# Tuning a minibinder against an HNH endonuclease

The starting design was a 92-residue minibinder modelled against an HNH endonuclease, or possibly one domain of it. Every structure here was computed, and every statement about binding was inferred from those structures rather than measured.

Target sequence: MEDGRLMKSERRLIVQLIPETAWYNNLRNAVKKSEWDKIRKKCYREANYTCEVCGGKGSKHPVECHELYTFEDGVIRLVGLIALCPDCHTSVHPGLANIRGKYAQAVNQLAKVNKITKGMAEAYYRDCFAEWRELSKVPEWKTDFSWIEGYLDG

Starting binder: MAIFEVTAENEEELIEILEELRKKYKNVLVLFRVPLGTKPTSRKLSKKDKETEKKTREMLKRLAEKGLIEPRVGKFYIGNNVYYIFRPKKKK

Structure prediction before any mutation:
């Protein structure tokens, strides 16, 4: 691997905060529990039960299934599913991490995995919350989950 | 799924990076990060930042027309960056 090329493409944690006005508009709430269970288990298997960003595993649950979205023009669009170890999954949900008393752990994991300082990780979270506040001004969101169609068949 | 944050200074460099990722990984999702001059919101871009996004979108459209990426390109913002989300075309 070339050193300069590695700096230009890296696996990194990306934090996407669900707008307040789209709270229930995610894939997990849009499908039956039995369908979600099949989807998440496929996600785990395709990742060979290993975090797709950091390469690690949790002790009790090796990985968890995380949804990736875009939020554009009043539409929430599912664009992918990624397997994350519990520590990485906590770091991409800083609001929940804070409620559970794990905010410092979330900052540390984000900083470590993304190769940034703790101060830079905290600034990143502030930027994510700033974007979340702007997205939450949109009064209603439509959904596009078409990415999941055929996921279980493929 | 191999998910990569990518930066590039021009179209040629981006093409080289996408080819490398395509060769190494069967399923790649690219988060192409482009810096903007101000901290954008989804609704408040400067004129310069709008021009940057226009040029980037036109470049990505050319890559899709050349068969180098799939045409479905999404985006989102974090801080001073816009991220374009797309997939390189798979090799047979």
């Amino acid at each position: 691997m070339e050193d300069g090329r590695l700096m230009k493409s890296e696996r990194r944690l990306i934090v996407q905060l669900i707008p307040e006005t789209a709270w229930y508009n995610n894939l997990r709430n849009a499908v039956k529990k039995s369908e979600w269970d099949k989807i998440r288990k496929k996600c785990y298997r395709e990742a060979n039960y290993t975090c797709e960003v950091c390469g690690g595993k949790g002790s009790k649950h090796p990985v968890e299934c995380h949804e990736l979205y875009t939020f554009e023009d009043g539409v929430i669009r599912l664009v992918g599913l990624i397997a994350l170890c519990p520590d990485c999954h906590t770091s991409v949900h800083p609001g929940l991490a804070n409620i559970r008393g794990k905010y410092a752990q979330a900052v540390n994991q984000l900083a470590k995995v993304n190769k940034i300082t703790k101060g830079m990780a905290e600034a990143y979270y502030r930027d994510c919350f700033a974007e979340w506040r702007e997205l939450s001004k949109v009064p209603e969101w439509k959904t596009d989950f078409s990415w999941i169609e055929g996921y279980l068949d493929g | 799924m191999a998910i990569f944050e990518v930066t590039a200074e021009n179209e040629e460099e981006l093409i080289e990076i996408l080819e490398e990722l395509r060769k190494k990984y069967k399923n790649v999702l690219v988060l192409f990060r482009v810096p903007l001059g101000t901290k954008p919101t989804s609704r408040k871009l400067s004129k310069k930042d709008k021009e940057t996004e226009k040029k980037t979108r036109e470049m990505l459209k050319r890559l899709a027309e050349k068969g180098l990426i799939e045409p479905r390109v999404g985006k989102f913002y974090i801080g001073n960056n816009v991220y374009y989300i797309f997939r390189p075309k798979k090799k047979k």

The binder's first strand and the loop after it lay along a target segment, with binder E5 and T7 forming backbone hydrogen bonds to target E10 and K8. Binder I3 rested on target L68 and I82, while binder L31, F76, I78 and Y83 gathered around target I14. Salt bridges included those from binder E9 and E13 to target K8.

Each variant carried substitutions in the binder and was compared with its parent, the best design up to that point.

## 1. E5R + E13K

E5R + E13K was predicted to bind far more weakly. In the parent, binder E5 and E13 formed salt bridges with target R12 and K8. The variant could not be placed reliably, plausibly because both attractions had become repulsions.

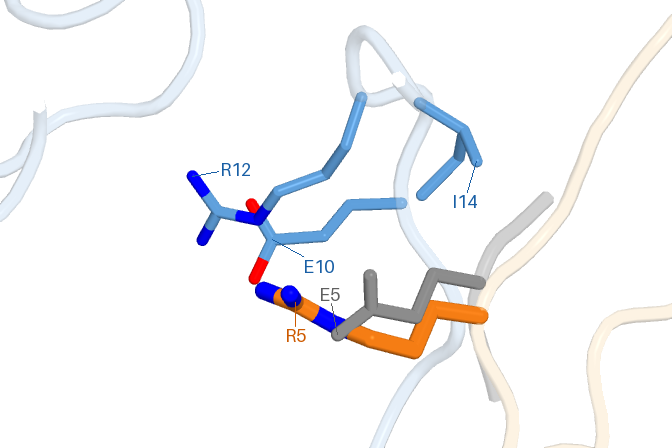
E5R near target E10, R12 and I14, with the old side chain in gray, the new one in orange and target residues in blue. In every panel, a dashed line is a polar contact in that particular model; the description keeps to bonds found in a majority of the models.

## 2. F4L + V6L

F4L + V6L ranked worse. Binder L6 touched target S9 as valine had, but L4 reached only target E10 and R11, losing the phenylalanine's contact with S9. Binder M1 also left target W147. The broad ring may cover this loop better, though neither substitution was tested alone.

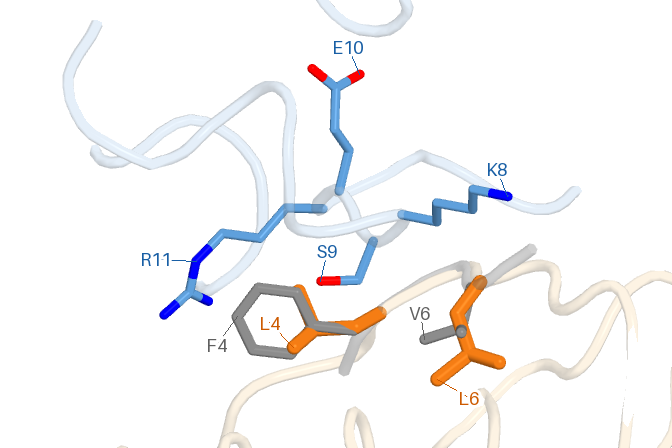
F4L and V6L beside target K8, S9, E10 and R11.

## 3. V6R + K39F

V6R + K39F was expected to reduce affinity sharply. Binder position 6 traded packing against target S9 for contact with K8, including a hydrogen bond to its backbone, while binder F39 found no steady partner. The backbone bonds from binder E5 and T7 disappeared, as did the E9 salt bridge, suggesting that the first strand's pairing had been disturbed.

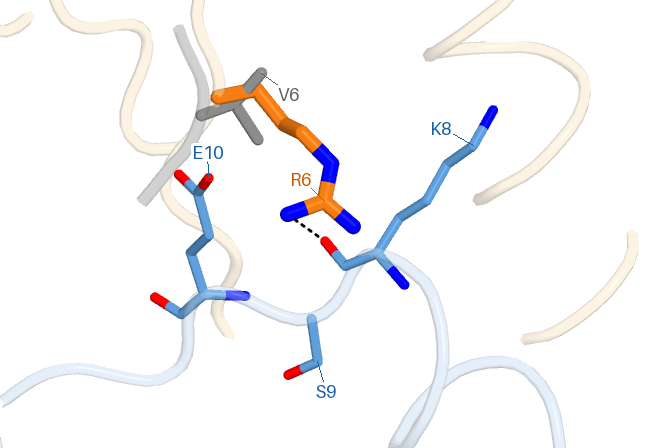
V6R beside target K8, S9 and E10.

## 4. E5L + K39Y

E5L + K39Y ranked far worse. Binder L5 kept the backbone bond to target E10 but could only pack against R12, where glutamate had formed a salt bridge. Binder Y39 gained a hydrogen bond to target D127, while binder E9 lost its bridge to target K8. The lost charge pairs may have outweighed the gains.

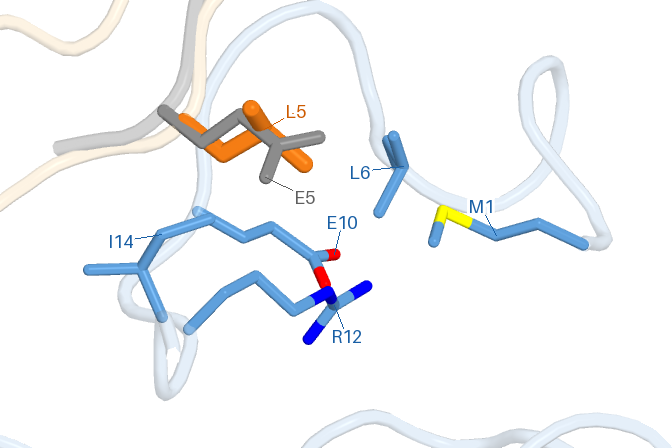
E5L with target E10, R12 and I14.

## 5. R43K + R72M

R43K + R72M left predicted binding about the same and was not kept. Binder K43 only grazed target V138. Binder M72 gave up arginine's salt bridge to target D144 and hydrogen bond to S146, but also removed a positive charge beside target R77, so the effects may have cancelled.

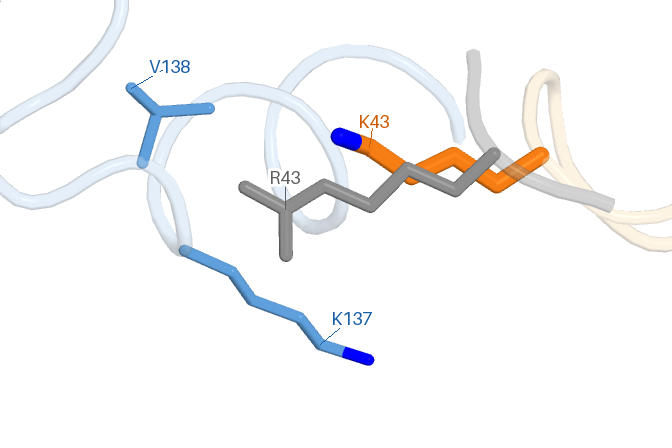
R43K near target K137 and V138.

## 6. R87H

R87H was predicted to bind more tightly and became the parent. Arginine had hydrogen-bonded to the backbone of target V79 and leaned on W147. Histidine kept that bond, packed against V79 and hydrogen-bonded to W147, suggesting that its compact polar ring suited the site. Binder L29 and F76 also gained contacts with target L68 and Q16, respectively.

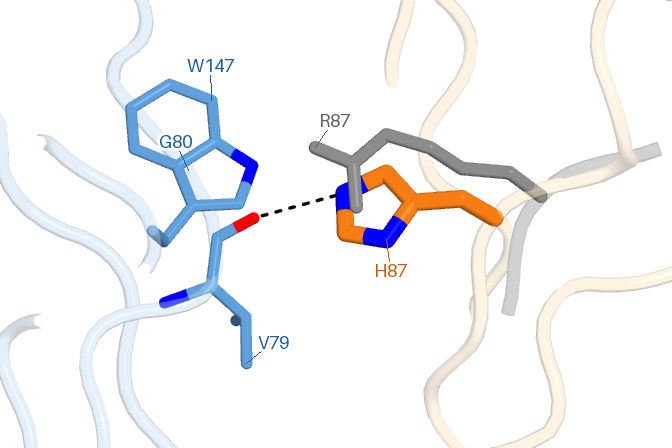
R87H with target V79, G80 and W147.

## 7. K75P + Y77H

K75P + Y77H was predicted to impair binding severely. Binder K75 and Y77 had rested against target E72 and E131, but the variant had no dependable placement. Proline lacks a backbone amide hydrogen and may have disrupted the binder's third strand, although histidine could share the blame.

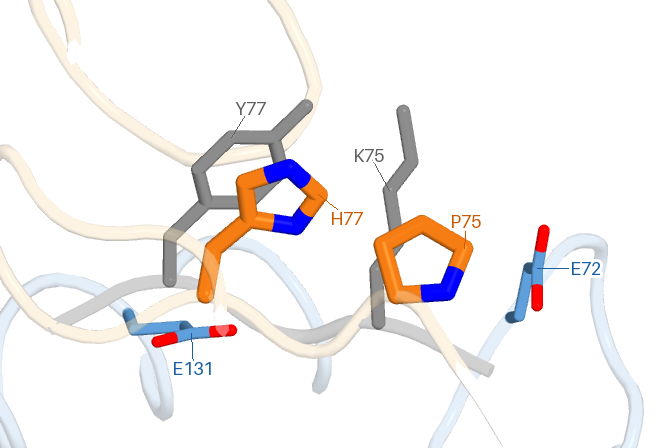
K75P and Y77H near target E72 and E131.

## 8. R57M + R72K

R57M + R72K ranked level with the parent, which stayed in place. Binder K72 preserved arginine's links to target D144 and S146. Binder M57 lost the salt bridge to target E72, hinting that this pair was dispensable here.

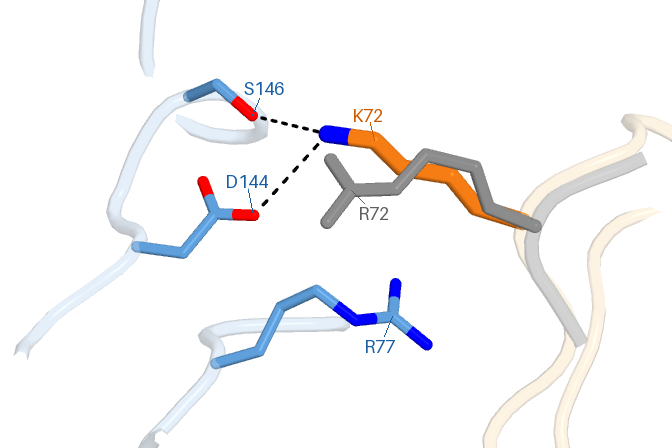
R72K among target R77, D144 and S146.

## 9. I17V

I17V made little difference to expected affinity and was set aside. Isoleucine had only brushed target K8 and S9, whereas valine packed against K8, apparently too small a change to matter.

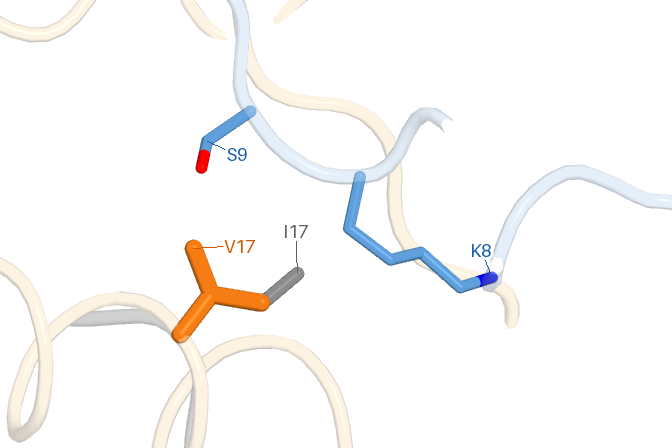
I17V near target K8 and S9.

## 10. F4L + L31E

F4L + L31E was predicted to bind much more weakly. Binder L4 again lost target S9. Binder E31 still touched target I14, but placed a charge against a hydrophobic side chain, which probably carried a cost for shedding water. Its share of the decline could not be separated from that of F4L.

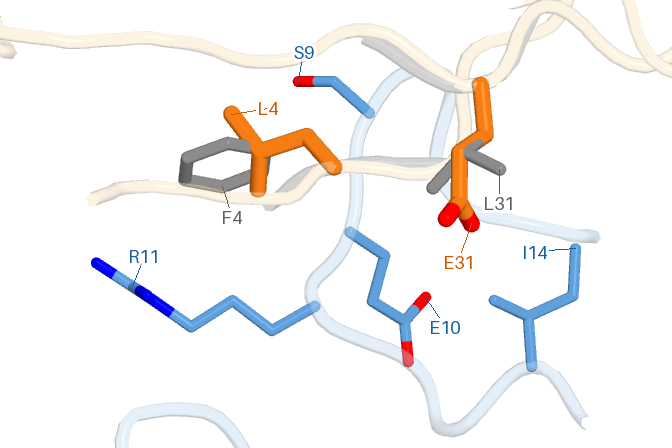
F4L and L31E with target S9, E10, R11 and I14.

## 11. H87A

H87A ranked worse. Alanine lost histidine's hydrogen bonds to target V79 and W147 and made no lasting contact of its own. This single substitution supported the idea that the histidine side chain contributed directly.

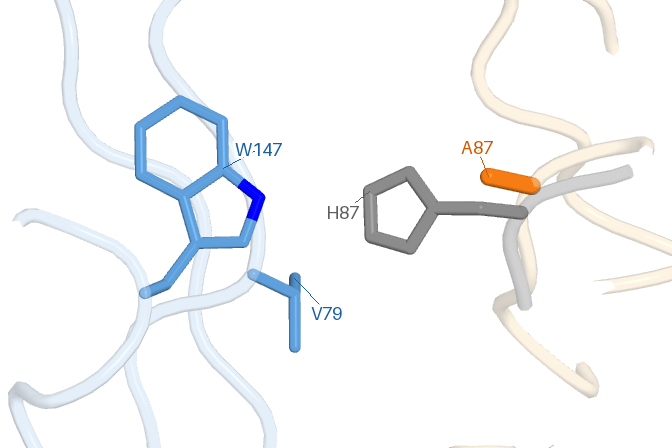
H87A beside target V79 and W147.

## 12. V73F

With V73F, predicted binding was essentially unchanged, and the parent was retained. Valine had skimmed target E72 and R77, and the larger ring merely skimmed R77. Binder H87 stopped packing against target V79, suggesting that its hydrogen bonds mattered more than that contact.

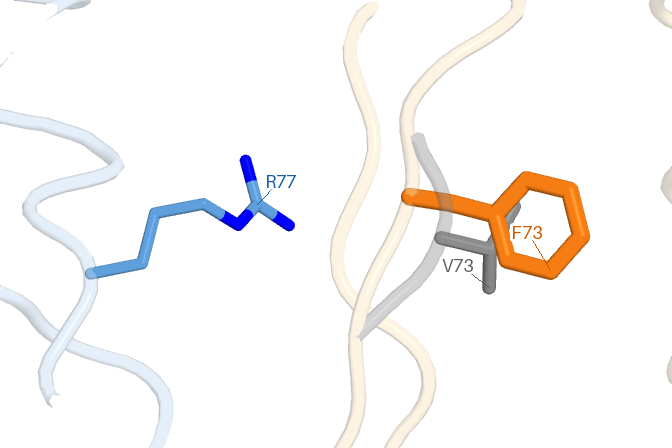
V73F near target R77.

## 13. R43W + Y83F

R43W + Y83F was expected to reduce affinity. In this parent, binder R43 formed a salt bridge with target E131, which tryptophan exchanged for packing against E134. Binder F83 still met target I14. Either the lost bridge or the missing tyrosine hydroxyl could have contributed.

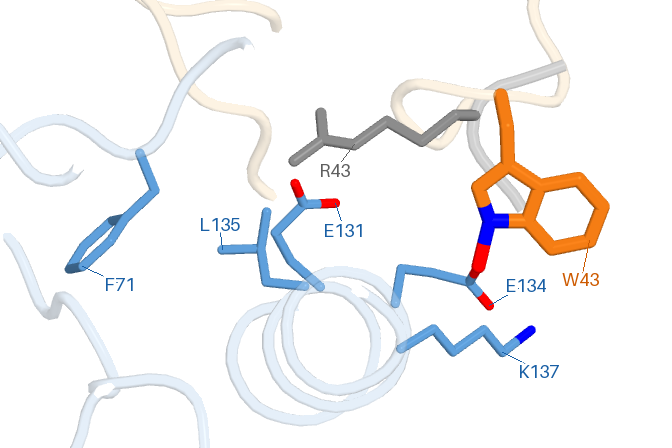
R43W near target E131 and E134.

## 14. A2P + N27R

A2P + N27R was predicted to improve binding, and both substitutions were carried forward. The original residues had scarcely reached the target. Now binder P2 packed against target R11, and binder R27 formed a salt bridge with target E46 and touched Y151, despite the nearby positive charge of target K42. Binder M1 added a backbone hydrogen bond to target L81, and binder Y25 hydrogen-bonded to target R11. The wider interface plausibly explained the pair's gain.

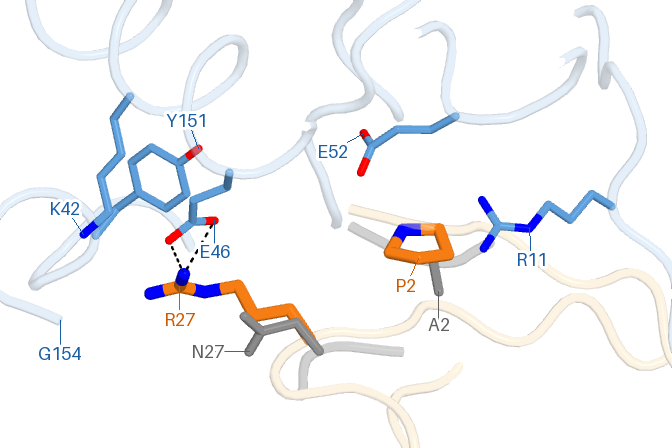
A2P and N27R with target R11, K42, E46 and Y151.

## 15. M1F + L29R

M1F + L29R ranked far worse. Binder M1 had lain against target G80 and W147, and binder L29 against target L68 and V79. No trustworthy arrangement emerged for the variant. Arginine probably suited that hydrophobic patch poorly, though the rigid phenylalanine may also have interfered.

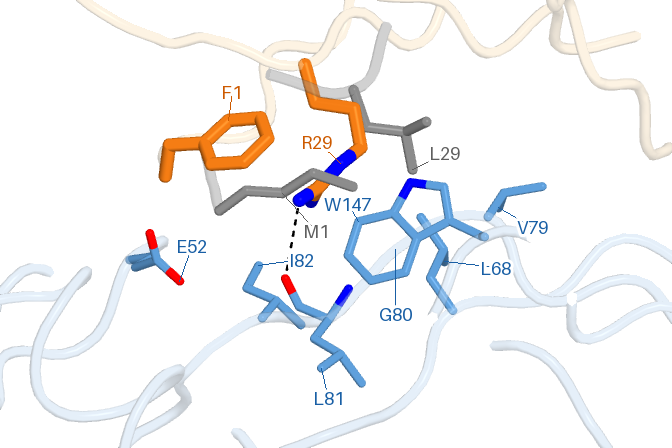
M1F and L29R among target L68, V79, G80 and W147.

## 16. G74K + H87M

G74K + H87M was predicted to weaken binding greatly. Binder G74 had sat just within reach of target T70, E72 and R77. Lysine might have crowded that spot, and methionine could not reproduce histidine's side-chain hydrogen bonds, but the modelled complex was too uncertain to show either effect.

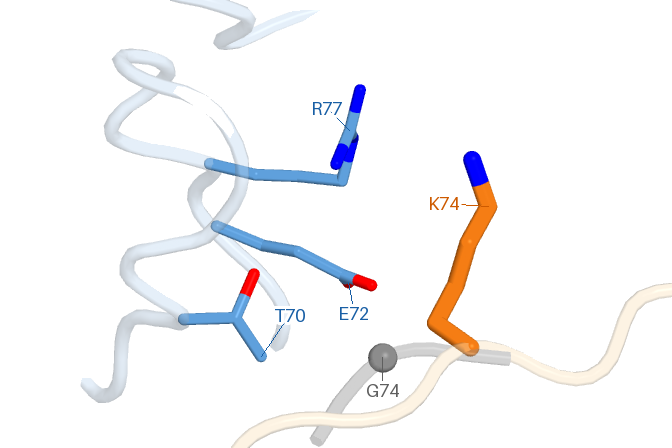
G74K near target T70, E72 and R77.

## 17. I3W + I85V

I3W + I85V was expected to enhance affinity and was kept. Binder W3 retained isoleucine's contacts with target L68 and I82 and extended to H66. The smaller binder V85 touched target V79 as well as T70. Elsewhere, binder K75 gained a backbone hydrogen bond with target F71, although a few contacts lapsed, including binder P2 with target R11. Enlarging one side chain while trimming another may have let the strands settle together.

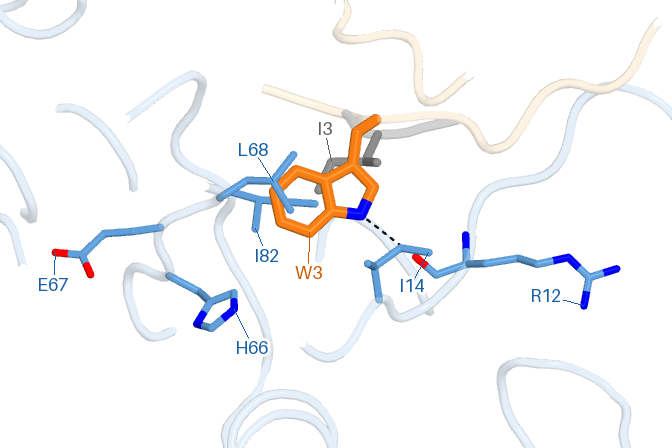
I3W with target H66, L68 and I82.

## The final design and what this target wants

The best design combined A2P + I3W + N27R + I85V + R87H. It ranked far better than the starting design, with a confidently predicted interface.

Final binder: MPWFEVTAENEEELIEILEELRKKYKRVLVLFRVPLGTKPTSRKLSKKDKETEKKTREMLKRLAEKGLIEPRVGKFYIGNNVYYVFHPKKKK

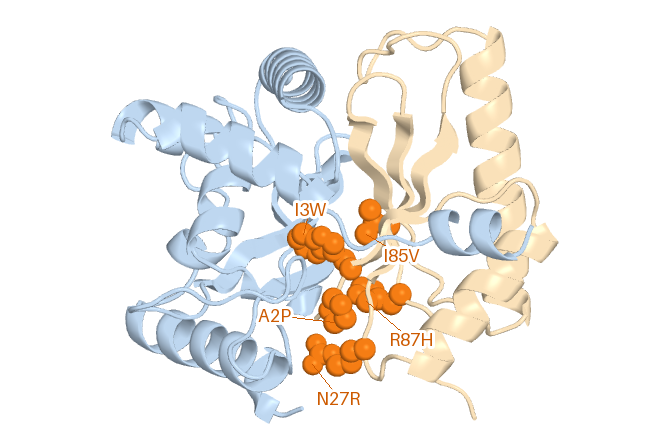
The whole final complex, with the target in pale blue, the binder in pale orange and side chains that differ from the start as orange spheres.

The predictions favored hydrophobic cover for target I14, L68, V79 and I82, supplied by binder W3, L29, L31, F76 and V85. They also favored an intact backbone pairing from binder E5 and T7 to target E10 and K8, with phenylalanine at binder position 4, valine at 6, and glutamates at 5, 9 and 13 facing target R12 and K8.

The clearest single preference was histidine at binder position 87, hydrogen-bonded to target V79 and W147. Binder R27, opposite target E46, was favored together with P2, just as W3 was only tested with V85. Binder positions 17, 57, 72 and 73 tolerated the substitutions tried.

The predictions argued against charges on the hydrophobic patch, positive residues facing target K8 and R12, and proline in the binder's third strand, although each of these warnings came from paired substitutions.